# A minibinder for the S100-A1-like protein of Amia calva

Target sequence: MSDLMISIKSMLDVFTRYASRDGDPNSLSKPELKELLEKELTGFLDPKDPSQVDQVLKGLDQDKSGTVDFQEYVTMVAVLACMCRDFKPSSKGAAQKKC

Starting binder: SEILKELVGSFDAMNDPDVVEKGAYRLKKAIEKDDEVLDEDVKELLLGYVDEALEYVRMVKATSSKYEKKMYIHFIRVNLLPVLMWYIFLKNHN

Folding the sequences together gives this model.
Amino acid sequence: MSDLMISIKSMLDVFTRYASRDGDPNSLSKPELKELLEKELTGFLDPKDPSQVDQVLKGLDQDKSGTVDFQEYVTMVAVLACMCRDFKPSSKGAAQKKC
Amino acid sequence: SEILKELVGSFDAMNDPDVVEKGAYRLKKAIEKDDEVLDEDVKELLLGYVDEALEYVRMVKATSSKYEKKMYIHFIRVNLLPVLMWYIFLKNHN
């Protein structure tokens, strides 16, 4: 299996692991999204600021369902990938920190 | 934060292009004047995203097609989402 296919499978496995906790395996509830961000993107959220999960959800939740479907999750991953790529080109200050 | 307030306001009002347009201009001002979180290279990047979102706001206003309107609203969101994600990331790592 190619490295690209391995990466795609890993993205799916992460989504499935967190989405399956509350019954609907095809979407992330707000608590599932919070846990995914905290565990898989260590340091992305400030654990002392619960509004950050709400803010991320509002940006992702296209139909205001209160949940994140797989397409919205993949959109978030694409943004993160672009951030990581842009972070590497000699940007100053905090922008040089790794994702 | 003024940046976060304008972003959340735009995401909440995505079906109202006049509200999103006004919010996007306020967002640009907030990005330009930020001296706590964003350095100049990041400001330029995020202002580019907001400018692209504003182009899609114009397209929403110009079309009578409900299908095209939905598509352009999606592109507004896709261009504002990086602004949100960059800001949250940088705020938590400064």

Every structure here is computed, and effects on binding are inferred from those models rather than measured.

## Helix 4 of the binder

What does R77->I/N92->H do to the starting binder?

The variant is predicted to bind more weakly. In helix 4, R77 hydrogen-bonds to the backbone of target K58 and G59, which isoleucine cannot do. H92 finds the backbone of target G43 and L45 but gives up N92's bonds to target F44 and Q52. Either change could be responsible.

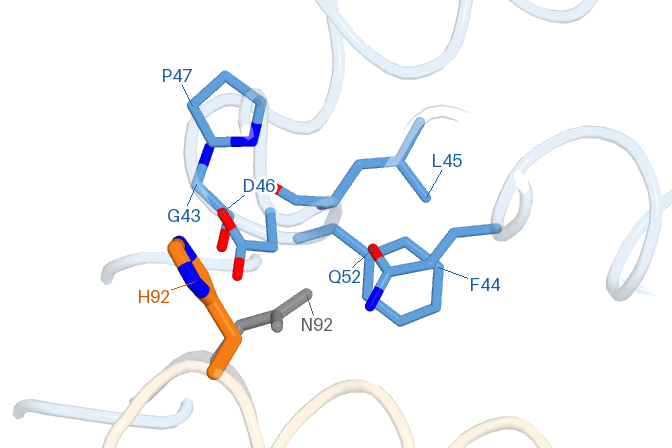
N92->H beside target G43, F44, L45 and Q52, with the old side chain gray, the new one orange and target residues blue. These views use one predicted model apiece and draw its polar contacts as dashes; only those that persist from model to model count as bonds in the text.

How does D39->E/M85->I/F89->W fare?

The modelled interface deteriorates. Binder M85 reaches target F44, M76, V79, L80 and M83, whereas the shorter, branched isoleucine misses M76 and L80. W89 keeps target F44 and M83 but loses K97 and K98. Loop position 39 has no steady contact, so poorer packing is the likelier cause.

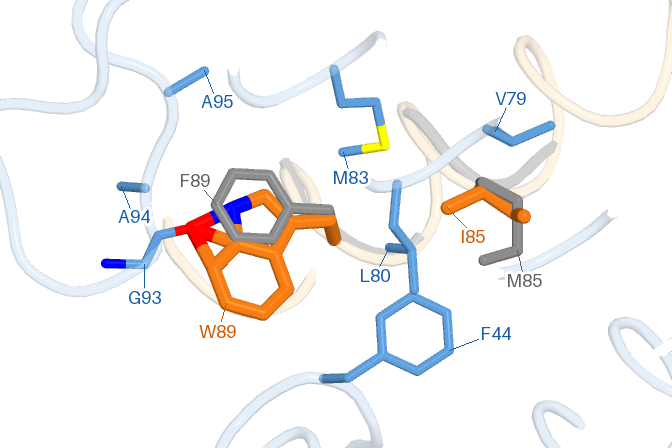
F89->W and M85->I with target F44, V79, L80 and M83.

And L90->F/H93->V, near the binder's C-terminus?

This pair is predicted to destabilize the complex greatly, leaving no reliable binding arrangement. Binder L90 has no steady contact, while H93 rests against target G43. Valine offers that loop no polar group, but the cause remains uncertain.

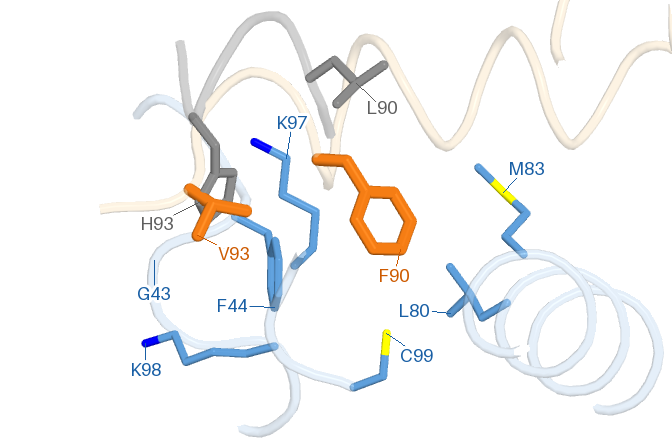
L90->F and H93->V near target G43, F44 and M83.

## Around target K58 and G59

What comes of F11->M/D39->N?

Predicted binding weakens. In helix 1, F11 lies against target K58 and G59, while methionine touches only G59. Binder D12 also stops packing on K58, and N39 stays out of contact. A flat ring may cover this helical surface better than a flexible chain.

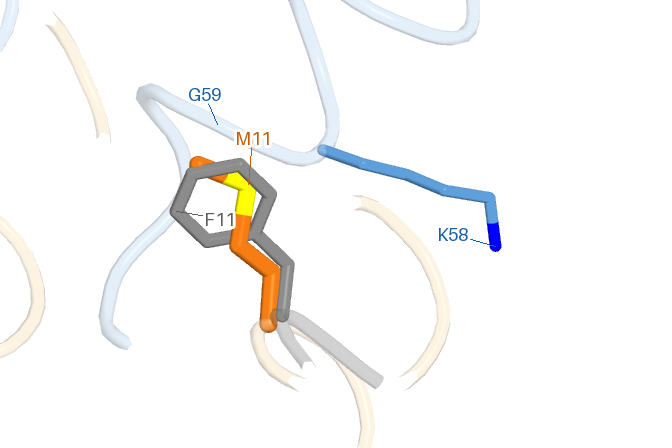
F11->M beside target K58 and G59.

What about L81->N/F89->P?

The modelled interface deteriorates sharply, and the binder cannot be placed with confidence. L81 ordinarily meets target G59, L60 and V79, a greasy patch ill suited to asparagine. Proline removes F89's ring and may also distort helix 4.

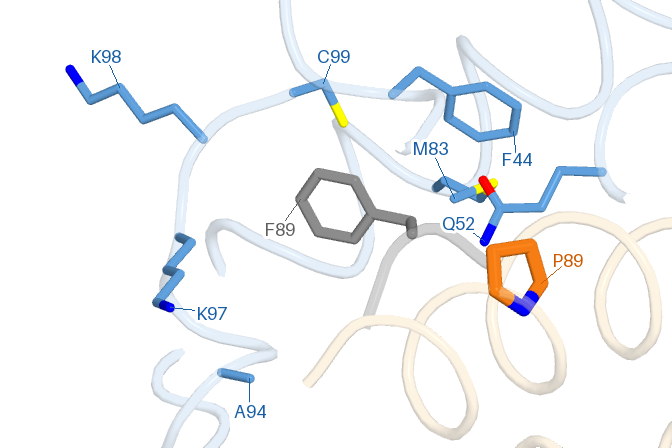
F89->P, laid onto the earlier design's pose, with target F44, M83, K97 and K98.

Where does D12->W/L81->W lead?

To much weaker predicted binding, with no dependable pose. Tryptophan cannot reproduce binder D12's salt bridge to target K58, and at position 81 it may be too bulky for the space by target L60 and V79.

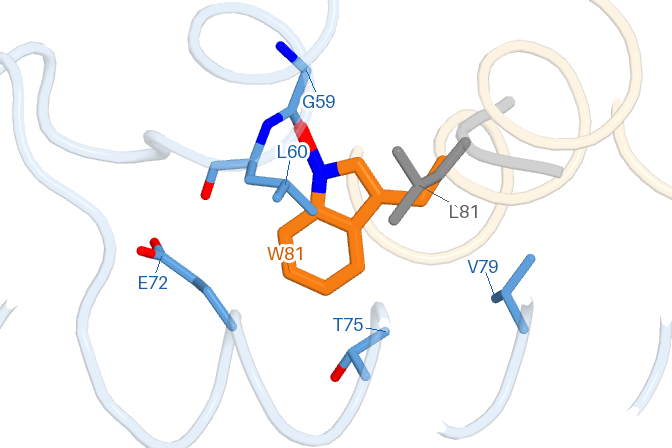
L81->W among target G59, L60, T75 and V79.

## The hydrophobic face and its edges

What is the effect of I88->M/L90->K?

It is predicted to destabilize the complex. M88 adds target Q52 and V56 to isoleucine's contact with F44, and binder W86 gains target D86, but binder F89 loses F44. K90 makes no steady contact. Methionine may displace the neighbouring ring, though the contacts give no clear explanation.

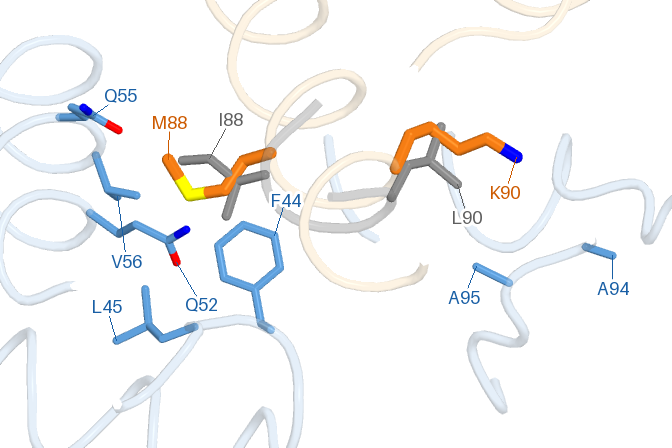
I88->M and L90->K with target F44, Q52 and V56.

How does F11->I/V42->A/P82->A compare with the running best?

The modelled interface is poorer. Isoleucine, like methionine at position 11, keeps target G59 but loses K58. A82 only grazes target V79, where proline packed, and position 42 in helix 3 stays uninvolved. Elsewhere, hydrogen bonds from binder H74 to target Q62 and binder R77 to target K58 disappear, as does binder H93's contact with target G43.

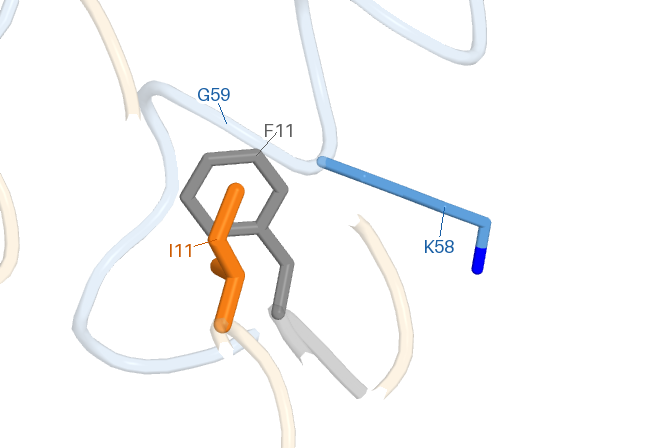
F11->I beside target K58 and G59.

What happens with R77->V/W86->I/H93->W?

The variant is predicted to bind far more weakly, and its position is unresolved. It removes binder R77's hydrogen bonds, shrinks the W86 side chain that covers target M83 and F87, and puts a large ring by target G43. Any of these could matter.

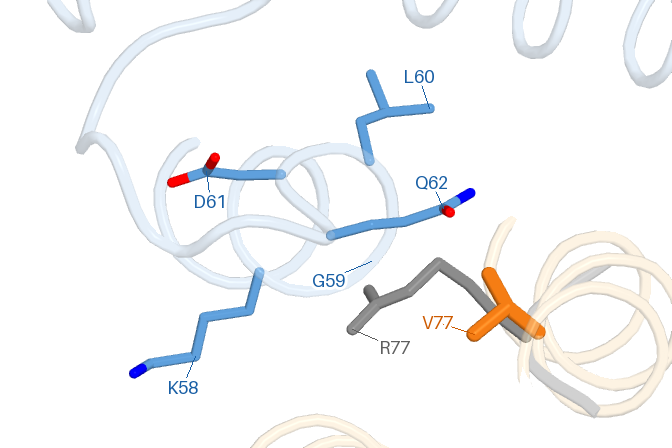
R77->V near target K58, G59 and Q62.

What does L4->Q/H93->N bring?

The modelled interface improves, and this variant becomes the running best. In helix 1, Q4 keeps leucine's packing on target Q55 and adds a hydrogen bond. N93 bonds to the backbone of target G43, which histidine merely touched. Binder L84, W86 and I88 gain target V56, D86 and Q52 respectively, although binder D12 no longer packs on target K58. Amides plausibly suit these polar edges, but neither mutation can be credited alone.

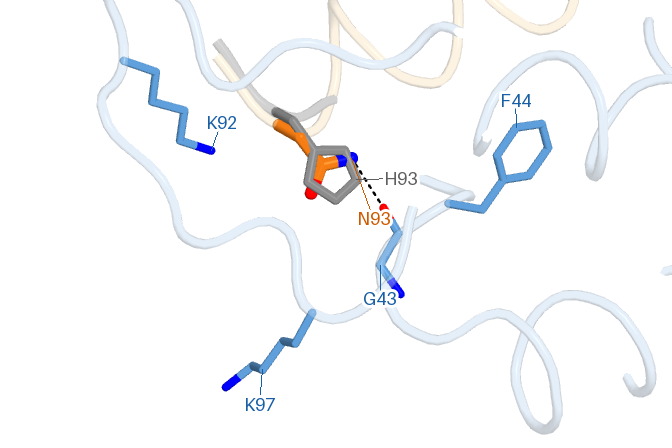
H93->N beside target G43 and F44.

With those mutations carried forward, how does M85->Q/I88->V/F89->L do?

It is predicted to destabilize the complex severely, with no trustworthy pose. The original binder residues all pack on target F44. Glutamine brings polarity into the hydrophobic centre, while valine and leucine probably leave gaps.

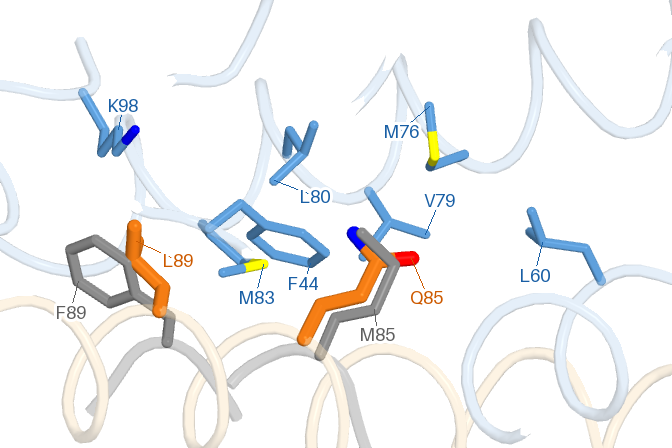
M85->Q and F89->L with target F44, M76, V79, L80 and M83.

And F11->M/I88->S?

Predicted binding falls steeply, and the model settles on no convincing arrangement. F11->M accompanied a milder decline earlier, which suggests an added cost from serine, too small and polar to replace I88 against target F44 and Q52. The other mutations differ between those variants, so this is tentative.

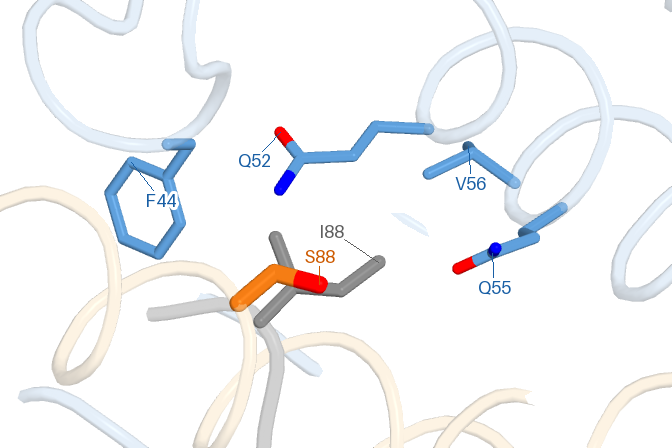
I88->S near target F44, Q52 and V56.

What follows from L81->F/F89->Y?

Predicted binding is about the same, and the running best stays. F81 keeps leucine's contacts and adds target V56 and M76. Y89 retains target F44, M83 and F87 and adds K97. However, binder L84 loses target V56, and binder M85 trades target M76 for V56. The rings seem to redistribute packing more than strengthen it.

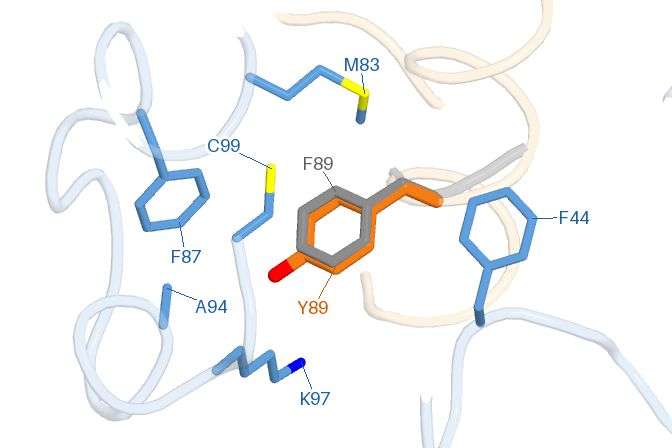
F89->Y with target F44, M83, F87 and K97.

## Near target Q55, Q62 and D86

What does Q4->P/E6->L/P82->A do?

The variant is predicted to bind more tightly and becomes the running best. The contacts do not explain why: P4 loses the hydrogen bond and only brushes target Q55, L6 has no steady partner, and A82 hardly reaches target V79. Removing a proline from within helix 4 could steady it, but P82->A also appeared in a weaker variant, so its contribution is unclear.

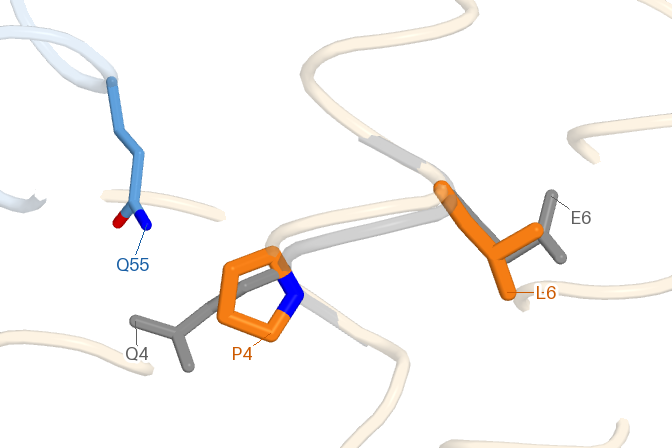
Q4->P and E6->L with target Q55.

On that background, how does V8->N/L81->G/N93->Q fare?

The modelled interface deteriorates greatly. In helix 1, N8 keeps target K58 but loses Q55. G81 abandons the patch at target G59, L60 and V79, and the longer Q93 forfeits the bond to target G43, only skimming F87. Neighbouring binder residues L84, M85 and I88 each lose a partner, suggesting that the disruption spreads.

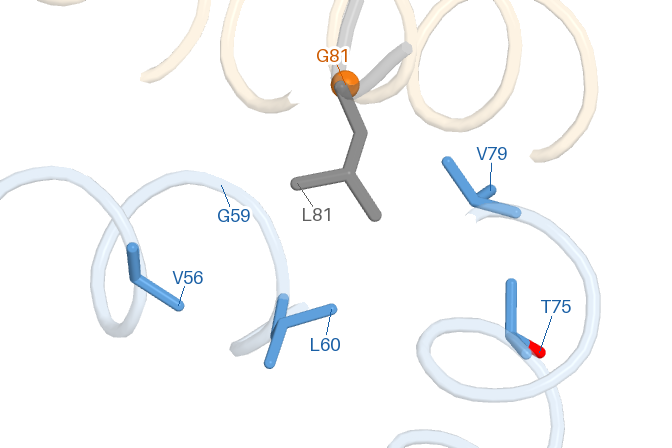
L81->G near target G59, L60 and V79.

What about F11->D/R77->N?

Much weaker binding is predicted. D11 makes no steady contact with the surface phenylalanine covered. N77 hydrogen-bonds to target Q62 but appears too short to reach the backbone of K58 and G59. Binder D12 also loses its salt bridge to target K58 and its backbone bond to K64.

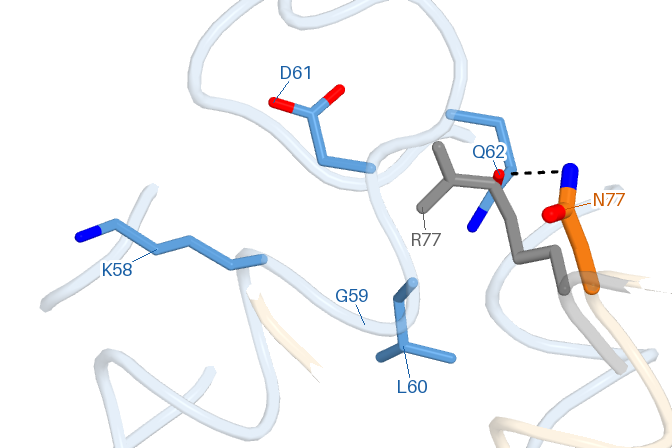
R77->N near target K58, G59 and Q62.

How does D41->W/L84->T/W86->K turn out?

It is predicted to destabilize the complex. From helix 3, W41 newly reaches target F87, and binder L45 gains target D86. K86 forms a salt bridge with D86 but surrenders tryptophan's contact with F87. T84 loses target V56, and binder F89 loses target K98. The new charge pair apparently does not offset the lost packing.

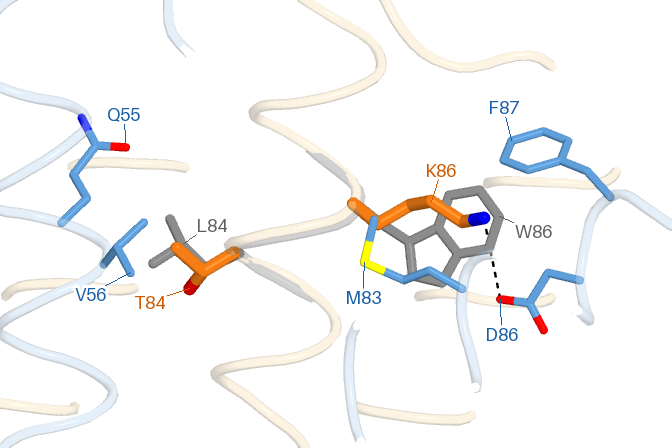
W86->K and L84->T with target Q55, V56, M83, D86 and F87.

## The whole interface

The best design carries L4->P/E6->L/P82->A/H93->N. Its modelled interface is confident, and it is predicted to bind far more tightly than the starting binder.

Final sequence: SEIPKLLVGSFDAMNDPDVVEKGAYRLKKAIEKDDEVLDEDVKELLLGYVDEALEYVRMVKATSSKYEKKMYIHFIRVNLLAVLMWYIFLKNNN

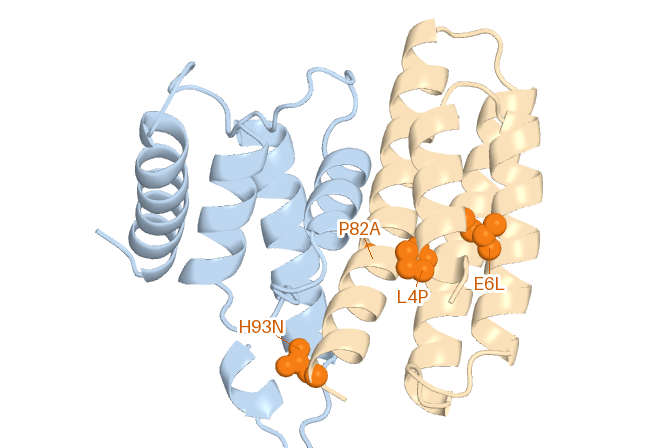
The final complex, with the target pale blue, the binder pale orange and side chains that differ from the start as orange spheres.

The predictions favor a hydrophobic face on binder helix 4, although no mutation was tried alone. M85 reaches into the patch around target F44, M76, V79, L80 and M83, flanked by L81, L84, I88 and the rings of W86 and F89. Phenylalanine at 81 with tyrosine at 89 is tolerated.

Around that face, they favor binder V8 and aromatic F11 against target K58, D12 for the salt bridge, H74 for target Q62, and the long R77 for the backbone of target K58 and G59. Short amides at binder 92 and 93 suit the backbone of target F44 and G43.

The models argue against shrinking the central side chains or making them polar, replacing F11 or R77, and placing tryptophan at 81 or proline at 89. Extra contacts alone do not ensure tighter predicted binding, especially when existing packing is lost.